The target is an HPt domain-containing protein from Bordetella, possibly a single domain of it.

Target sequence: MLLDLQTLAELYPDRAGRCQFLRRAVEILRDDRRDLRRALAGRACARAGDLAHRIQGSVAFLTGQPEQAASLLQPLARAIKQGLPPGSQQVQDIAQAHLLALESTIEKTIGELEP

Starting binder: MRERRRRGRGDGEVGEEEEYLERRRRKLRRLIDYLYDFLEDFLKNNSSGDSKEWLEFLIEILIELLEQFRKTSRELREVRREKRRR

This is the structural model for those sequences.
């Protein structure tokens, strides 16, 4: 997944402000991803559903691609509604891997913006 | 006092700027509509007490998008007005 760098530069034309925004974004995303993993491990499905929904919104804005965010998170949301049936671990792992990759992309972009 | 250049832009430059501003305005509108609908749905369904930071973050983004949409709309009106002159 790629950041919507054009929109970010338009919203935050100052490089320091854009960097500060991305730091907030990666902290929020990382915390929510970790909380989601814990909720899934504990089978706290109501909590996991709320976190997956929040993450979908964050991903949609950061990438500028709501359809791709839905494609990533909606299979997980469906598995959560079904009570995490056998075989749902693959859907969980796919979501975690893509979110980790997005976090890494944000961190790389922060590093390119800092003096 | 700040001096502004007053010589007119060529027709091709005005047309290119108009197309750029139209694309930007459409993208901003699309993102605003998405975030507004998303936030409305989130607030209607009640969030947990630990969503405050996330909600504040998205609301701040929406405010920035609205500001940029207003600025882009003003710029587009100005370019269209310039295009109508001889």
């Amino acid at each position: 997944m790629l950041l919507d760098l054009q929109t970010l530069a338009e919203l935050y034309p100052d490089r320091a402000g854009r960097c500060q925004f991305l730091r907030r974004a990666v902290e929020i995303l990382r915390d929510d991803r970790r909380d989601l993993r814990r909720a899934l491990a504990g089978r706290a499905c109501a909590r996991a559903g709320d976190l997956a929904h929040r993450i979908q919104g964050s991903v949609a804005f950061l990438t500028g691609q709501p359809e791709q965010a839905a494609s990533l998170l909606q299979p997980l949301a469906r598995a959560i509604k079904q009570g995490l049936p056998p075989g749902s671990q693959q859907v969980q792992d796919i979501a975690q891997a893509h979110l980790l990759a997005l976090e890494s992309t944000i961190e790389k972009t922060i590093g390119e913006l800092e003096p | 006092m700040r001096e502004r250049r007053r010589r007119g832009r060529g027709d091709g430059e005005v047309g290119e700027e108009e197309e750029y501003l139209e694309r930007r305005r459409r993208k901003l509108r699309r993102l605003i509509d998405y975030l507004y609908d998303f936030l409305e749905d989130f607030l209607k369904n009640n969030s947990s007490g630990d969503s405050k930071e996330w909600l504040e973050f998205l609301i701040e983004i929406l405010i920035e998008l609205l500001e940029q949409f207003r600025k882009t709309s003003r710029e587009l009106r100005e370019v269209r007005r310039e295009k109508r002159r001889r």

The binder lays two helices against a mostly helical surface. The first runs past target Glu10, Phe61, His53 and Arg54, and the second covers target Leu11, Phe21 and Ile28. Every structure and effect on binding described here comes from computation, not experiment. Changes always refer to the binder and are made to the incumbent, the best design so far.

What do Tyr20Lys, Tyr34Phe, Leu35Tyr and Leu65Ile do to the starting design?

Prediction: Binding is about the same, so the start remains the incumbent. Phe34 keeps tyrosine's packing on target Ala60 and Pro66, suggesting the hydroxyl is dispensable. Tyr35 adds hydrogen bonds to the target backbone, Ile65 keeps leucine's contacts, and Lys20 loses a marginal touch.

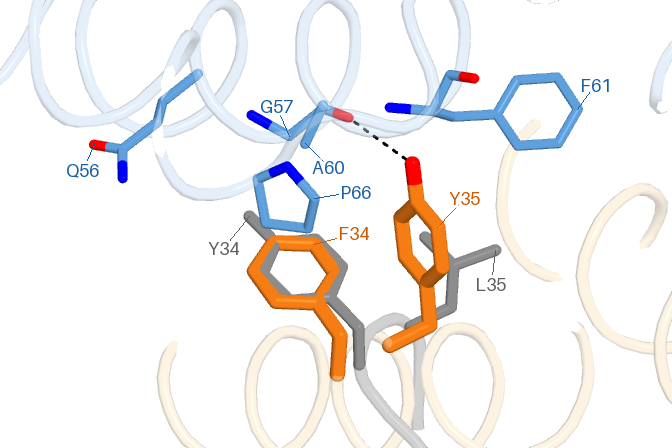
Tyr34Phe and Leu35Tyr near target Gly57, Ala60, Phe61 and Pro66, with old side chains gray, new ones orange and target residues blue. The close-ups each come from a single predicted structure, whose polar contacts are dashed; the description keeps to bonds found in a majority of the models.

How does a design with Lys27Arg and Ser48His compare?

Prediction: Affinity is essentially unchanged, and neither change is kept. In the first helix, Arg27 trades a salt bridge with target Asp4 for one with Glu10, plausibly an even exchange. His48, in the connecting loop, makes no lasting contact.

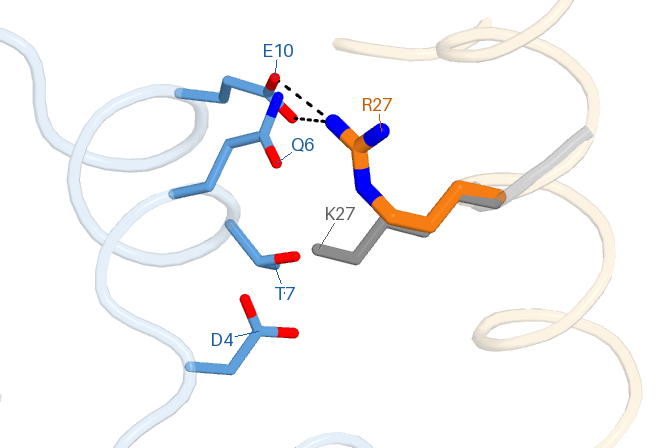
Lys27Arg beside target Asp4, Gln6, Thr7 and Glu10.

What follows from Arg24Met and Asp50Glu?

Prediction: This is a better predicted binder and becomes the incumbent. Met24 gives up arginine's salt bridge to target Glu10 but packs against both Gln6 and Glu10. In the loop, Glu50 loses salt bridges to target Arg47 and Arg54, along with a close approach to negatively charged Asp35. Added packing or eased repulsion could account for the gain.

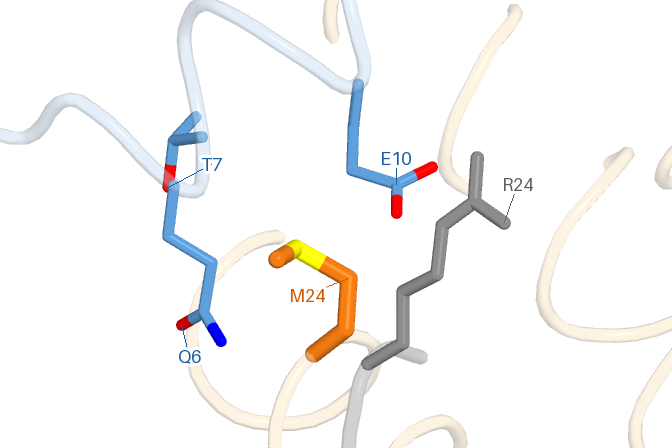
Arg24Met with target Gln6, Thr7 and Glu10.

What happens with Lys27Gln and Trp54Tyr?

Prediction: Predicted affinity is higher, and both changes carry forward. Gln27 replaces the salt bridge to target Asp4 with a hydrogen bond, and bonds to the Gly64 backbone instead of Gln6 and Thr7. In the second helix, Tyr54 retains tryptophan's contacts with target Arg54 and Ser58 and adds packing on Ile28. The smaller ring may fit better, though its share is not isolated.

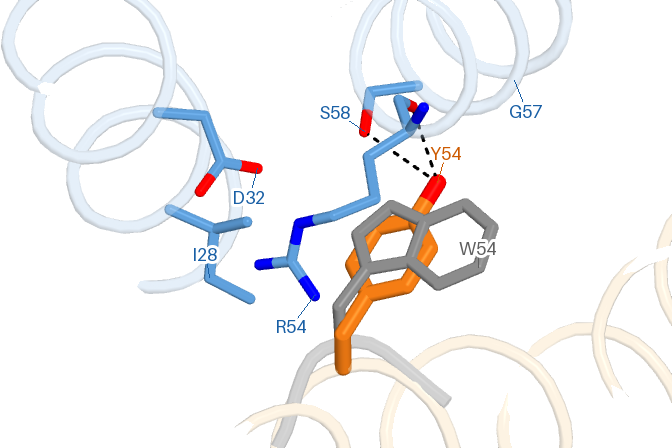
Trp54Tyr among target Ile28, Arg54 and Ser58.

How do Tyr20Trp, Glu53Asp, Phe57Gly and Leu65Ala fare together?

Prediction: Predicted binding is sharply reduced, and the design is dropped. It cannot be placed reliably on the target, so its contacts are unknown. In the incumbent, Phe57 covers target Phe21, Arg24, Ala25 and Ile28, and Leu65 rests on Leu11. Removing that hydrophobic bulk, and putting flexible glycine in a helix, are likely causes.

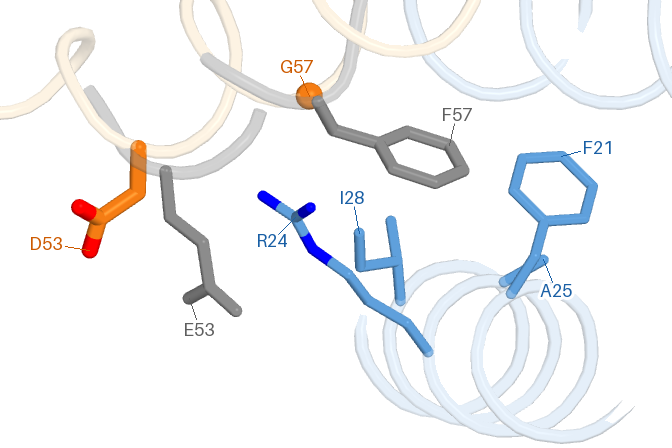
Phe57Gly and Glu53Asp, laid onto the incumbent's pose, near target Phe21, Arg24, Ala25 and Ile28.

What about Met24Leu, Tyr34Asn, Phe42Thr and Gln68Asn?

Prediction: The design is a far poorer predicted binder, with no dependable docking arrangement, and is discarded. It removes the rings lying on target Ala60, Pro66 and Arg54 and shortens two side chains that reach Glu10. The smaller replacements probably cover too little surface.

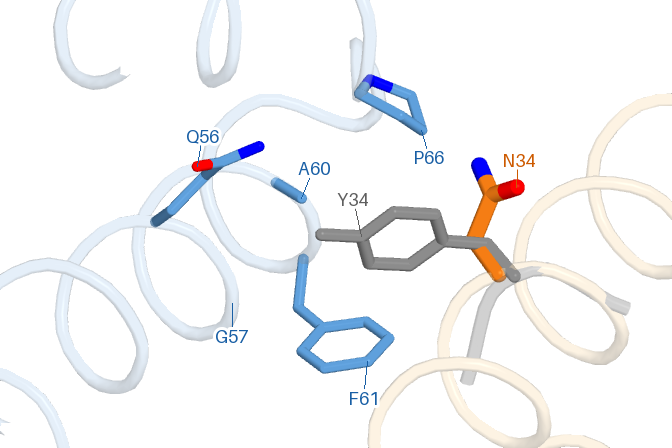
Tyr34Asn, overlaid on the incumbent's pose, near target Ala60, Phe61 and Pro66.

Where do Arg23Ser, Met24Gln, Arg26Ala and Asp37Asn lead?

Prediction: Predicted affinity is much lower, so the incumbent stays. Only position 24 has steady target contacts: glutamine hydrogen-bonds to Glu10 but loses methionine's packing on Gln6 and Thr7. Binder Tyr20 and Gln68 also lose hydrogen bonds to target Glu10, and binder Arg30 its salt bridge to Glu67. A polar residue may suit position 24 less well, though the other changes could act indirectly.

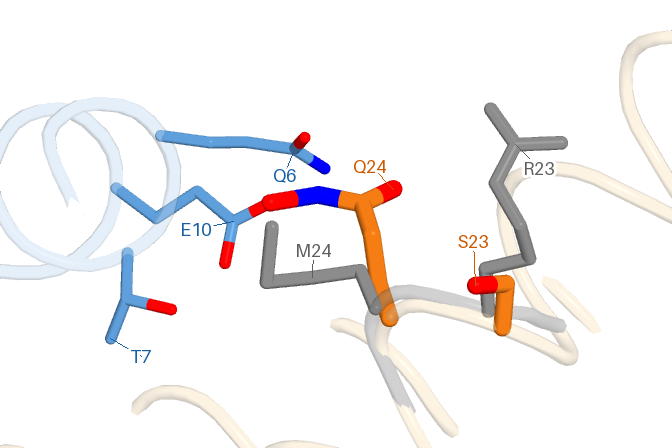
Met24Gln and Arg23Ser near target Gln6, Thr7 and Glu10.

What is the effect of Arg7Glu, Leu35Met, Phe42Tyr and Glu64Ala?

Prediction: Predicted binding is improved, making this the incumbent. Met35 packs on target Phe61, where leucine had ceased to make steady contact, perhaps because a flexible chain reaches the ring more easily. Tyr42 still lies on target Arg54, Ala64 largely withdraws from target Tyr12, and Glu7 has no stable partner. Credit cannot be assigned to one change.

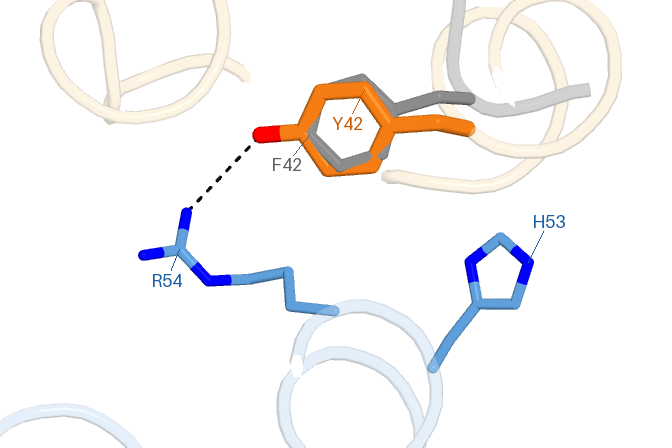
Phe42Tyr beside target His53 and Arg54.

Do Arg30Met and Asn46Tyr make a difference?

Prediction: Binding stays roughly level, and the incumbent stands. Met30 exchanges a salt bridge to target Glu67 and a hydrogen bond to the Gly64 backbone for packing on Pro66, which may compensate. Tyr46, in the loop, does not settle on the target.

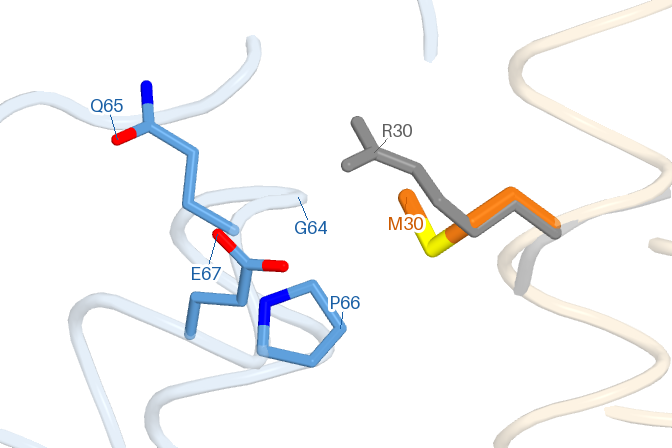
Arg30Met near target Gly64, Pro66 and Glu67.

What comes of Glu60Arg and Ala64Leu?

Prediction: This far poorer predicted binder is set aside. Leu64 packs on target Tyr12, but Arg60 forfeits the salt bridge to target Arg24. Bringing a positive charge near that arginine may be costly, as may extra bulk at position 64.

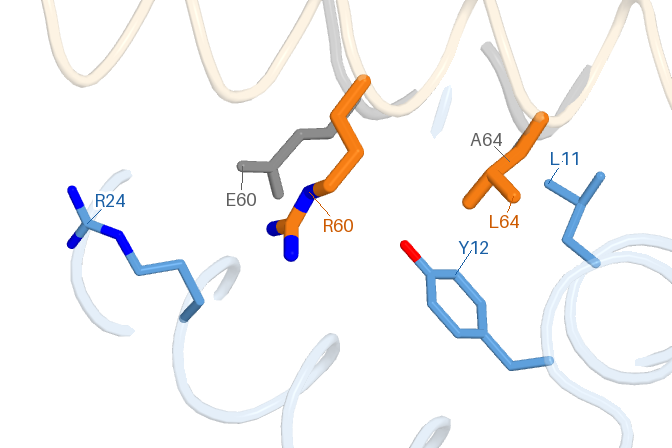
Ala64Leu and Glu60Arg with target Leu11, Tyr12 and Arg24.

How does the binder respond to Leu28Tyr and Gln68Pro?

Prediction: Predicted binding is greatly reduced, and the pair is not kept. Tyr28 packs on target Thr7 and Glu10, where leucine made little contact. Pro68 still touches target Glu10 and Leu11 but loses glutamine's hydrogen bond. Proline also lacks the backbone NH that a helix needs, so it may distort the second helix.

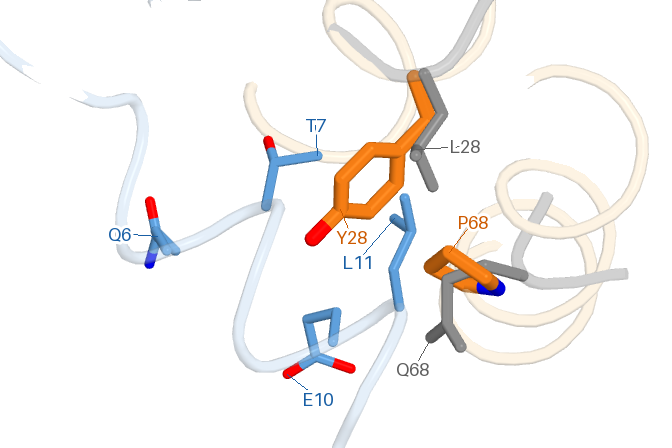
Gln68Pro and Leu28Tyr near target Thr7, Glu10 and Leu11.

What if Leu28Tyr is paired with Asn46Tyr?

Prediction: Affinity barely moves, and the incumbent remains. Tyr28 packs on target Thr7, while binder Tyr20 and Met24 lose packing on Glu10, and Tyr46 has no steady partner. This points to proline as the previous design's problem. Binder Gln68 loses its hydrogen bond here too, so that loss alone seems tolerable.

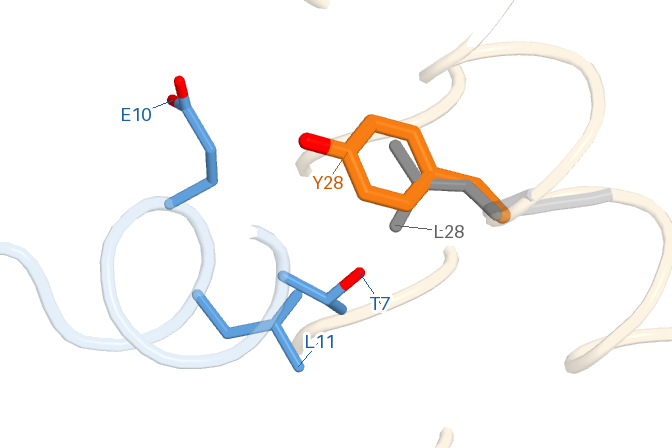
Leu28Tyr beside target Thr7, Glu10 and Leu11.

And with Arg5Val and Leu28Tyr?

Prediction: The design is a comparable predicted binder and is not adopted. Position 5, near the N-terminus, has no lasting target contact either way. Tyr28 only grazes target Thr7 and Glu10, and the same neighboring contacts with Glu10 disappear.

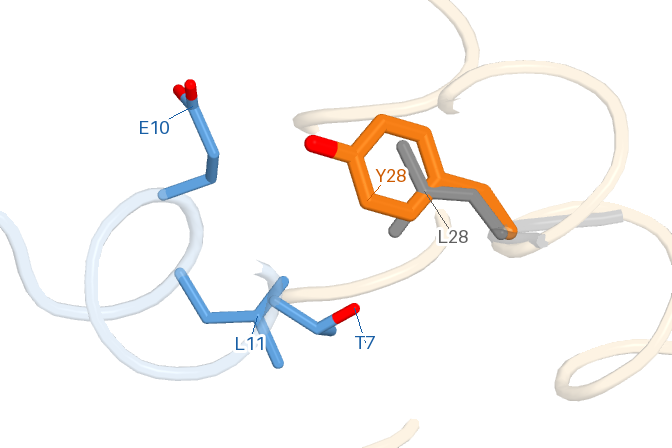
Leu28Tyr near target Thr7 and Glu10.

What do Asp41Asn, Tyr42Phe, Phe57Met and Glu60Ile produce?

Prediction: Predicted affinity is far lower, leaving the incumbent in place. Met57 keeps much of phenylalanine's packing but leaves target Arg24, while Ile60 swaps its salt bridge for packing on target Leu11, Tyr12 and Phe21. The binder shifts, and its Tyr20 loses target Gln6 and Glu10. Positions 41 and 42 alter little, so the second-helix changes are the likelier cause.

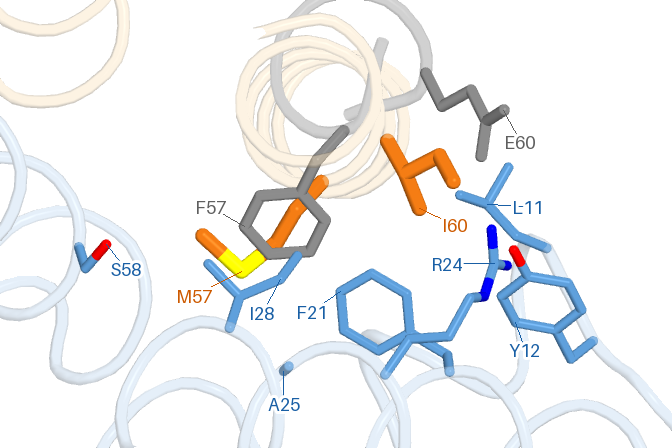
Phe57Met and Glu60Ile among target Leu11, Tyr12, Phe21, Arg24 and Ile28.

How do Leu28Tyr and Arg84Gly compare with the incumbent?

Prediction: Binding is about equal, so neither is retained. Position 84, near the C-terminus, makes no steady contact. Tyr28 packs on target Thr7 and binder Leu31 gains target Phe61, perhaps offsetting contacts lost at Glu10.

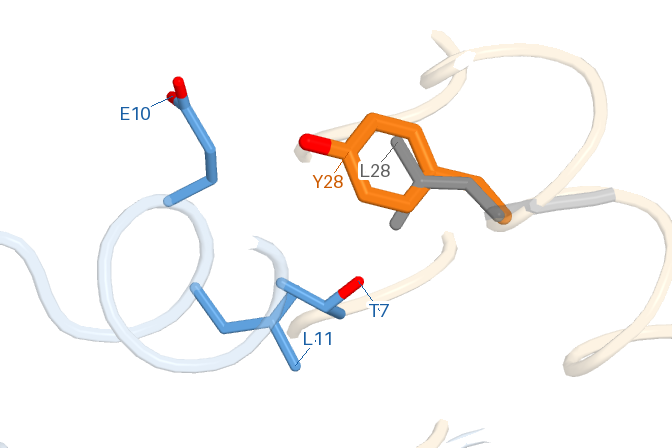
Leu28Tyr with target Thr7, Glu10 and Leu11.

What results from Tyr20Phe, Tyr34Phe, Tyr42Lys and Glu60Ser?

Prediction: Predicted binding is practically unchanged, and the incumbent holds. Phe20 keeps target Gln6 but loses Glu10, Phe34 stays on Ala60 and Pro66, and Lys42 hydrogen-bonds to His53 instead of packing on Arg54. Ser60 loses the salt bridge to target Arg24. That bridge thus appears optional, and the earlier drops may owe more to what replaced glutamate or to accompanying changes.

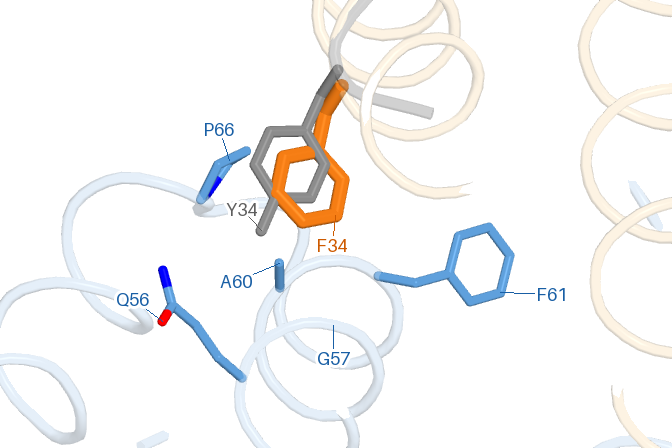
Tyr34Phe near target Gly57, Ala60, Phe61 and Pro66.

What happens when Leu28Tyr accompanies Arg80Glu?

Prediction: Affinity is similar, and the changes are not carried forward. Position 80 has no steady target partner with either charge. Tyr28 again gains target Thr7 while its neighbors lose contacts with Glu10, apparently an even trade.

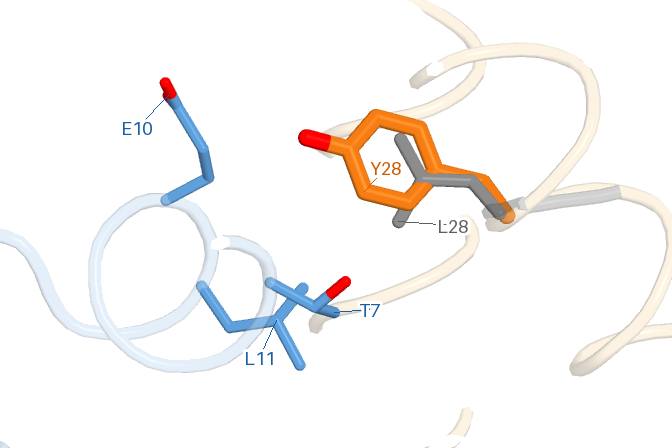
Leu28Tyr next to target Thr7 and Glu10.

The best design carries Arg7Glu, Arg24Met, Lys27Gln, Leu35Met, Phe42Tyr, Asp50Glu, Trp54Tyr and Glu64Ala. It is a far better predicted binder than the start, with a confidently modelled interface.

Final binder: MRERRREGRGDGEVGEEEEYLERMRRQLRRLIDYMYDFLEDYLKNNSSGESKEYLEFLIEILIALLEQFRKTSRELREVRREKRRR

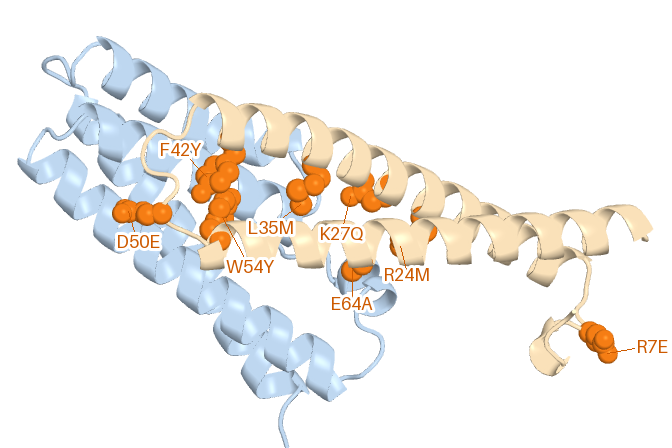
The final complex, with the target pale blue, the binder pale orange and side chains that differ from the start as orange spheres.

The predictions favor a broad hydrophobic and aromatic face, although grouped changes leave individual contributions uncertain. Binder Phe57 covers the target's Phe21 and Ile28 patch, while Met35, Leu58 and Ile61 meet target Phe61 and Leu65 meets Leu11. Position 34 suits either tyrosine or phenylalanine over target Ala60 and Pro66, and binder Phe38 and Tyr54 lie along target His53, Arg54 and Gly57. Near the target's N-terminus, the favored combination is methionine at 24 for packing and glutamine at 27 and 68 for hydrogen bonds. Several salt bridges appear expendable, and positions 28 and 46 accept tyrosine without predicted gain.

The predictions argue against proline at 68 and against combinations that strip rings from 34 or 57, put glutamine at 24, or place arginine or isoleucine at 60, where glutamate or serine is tolerated.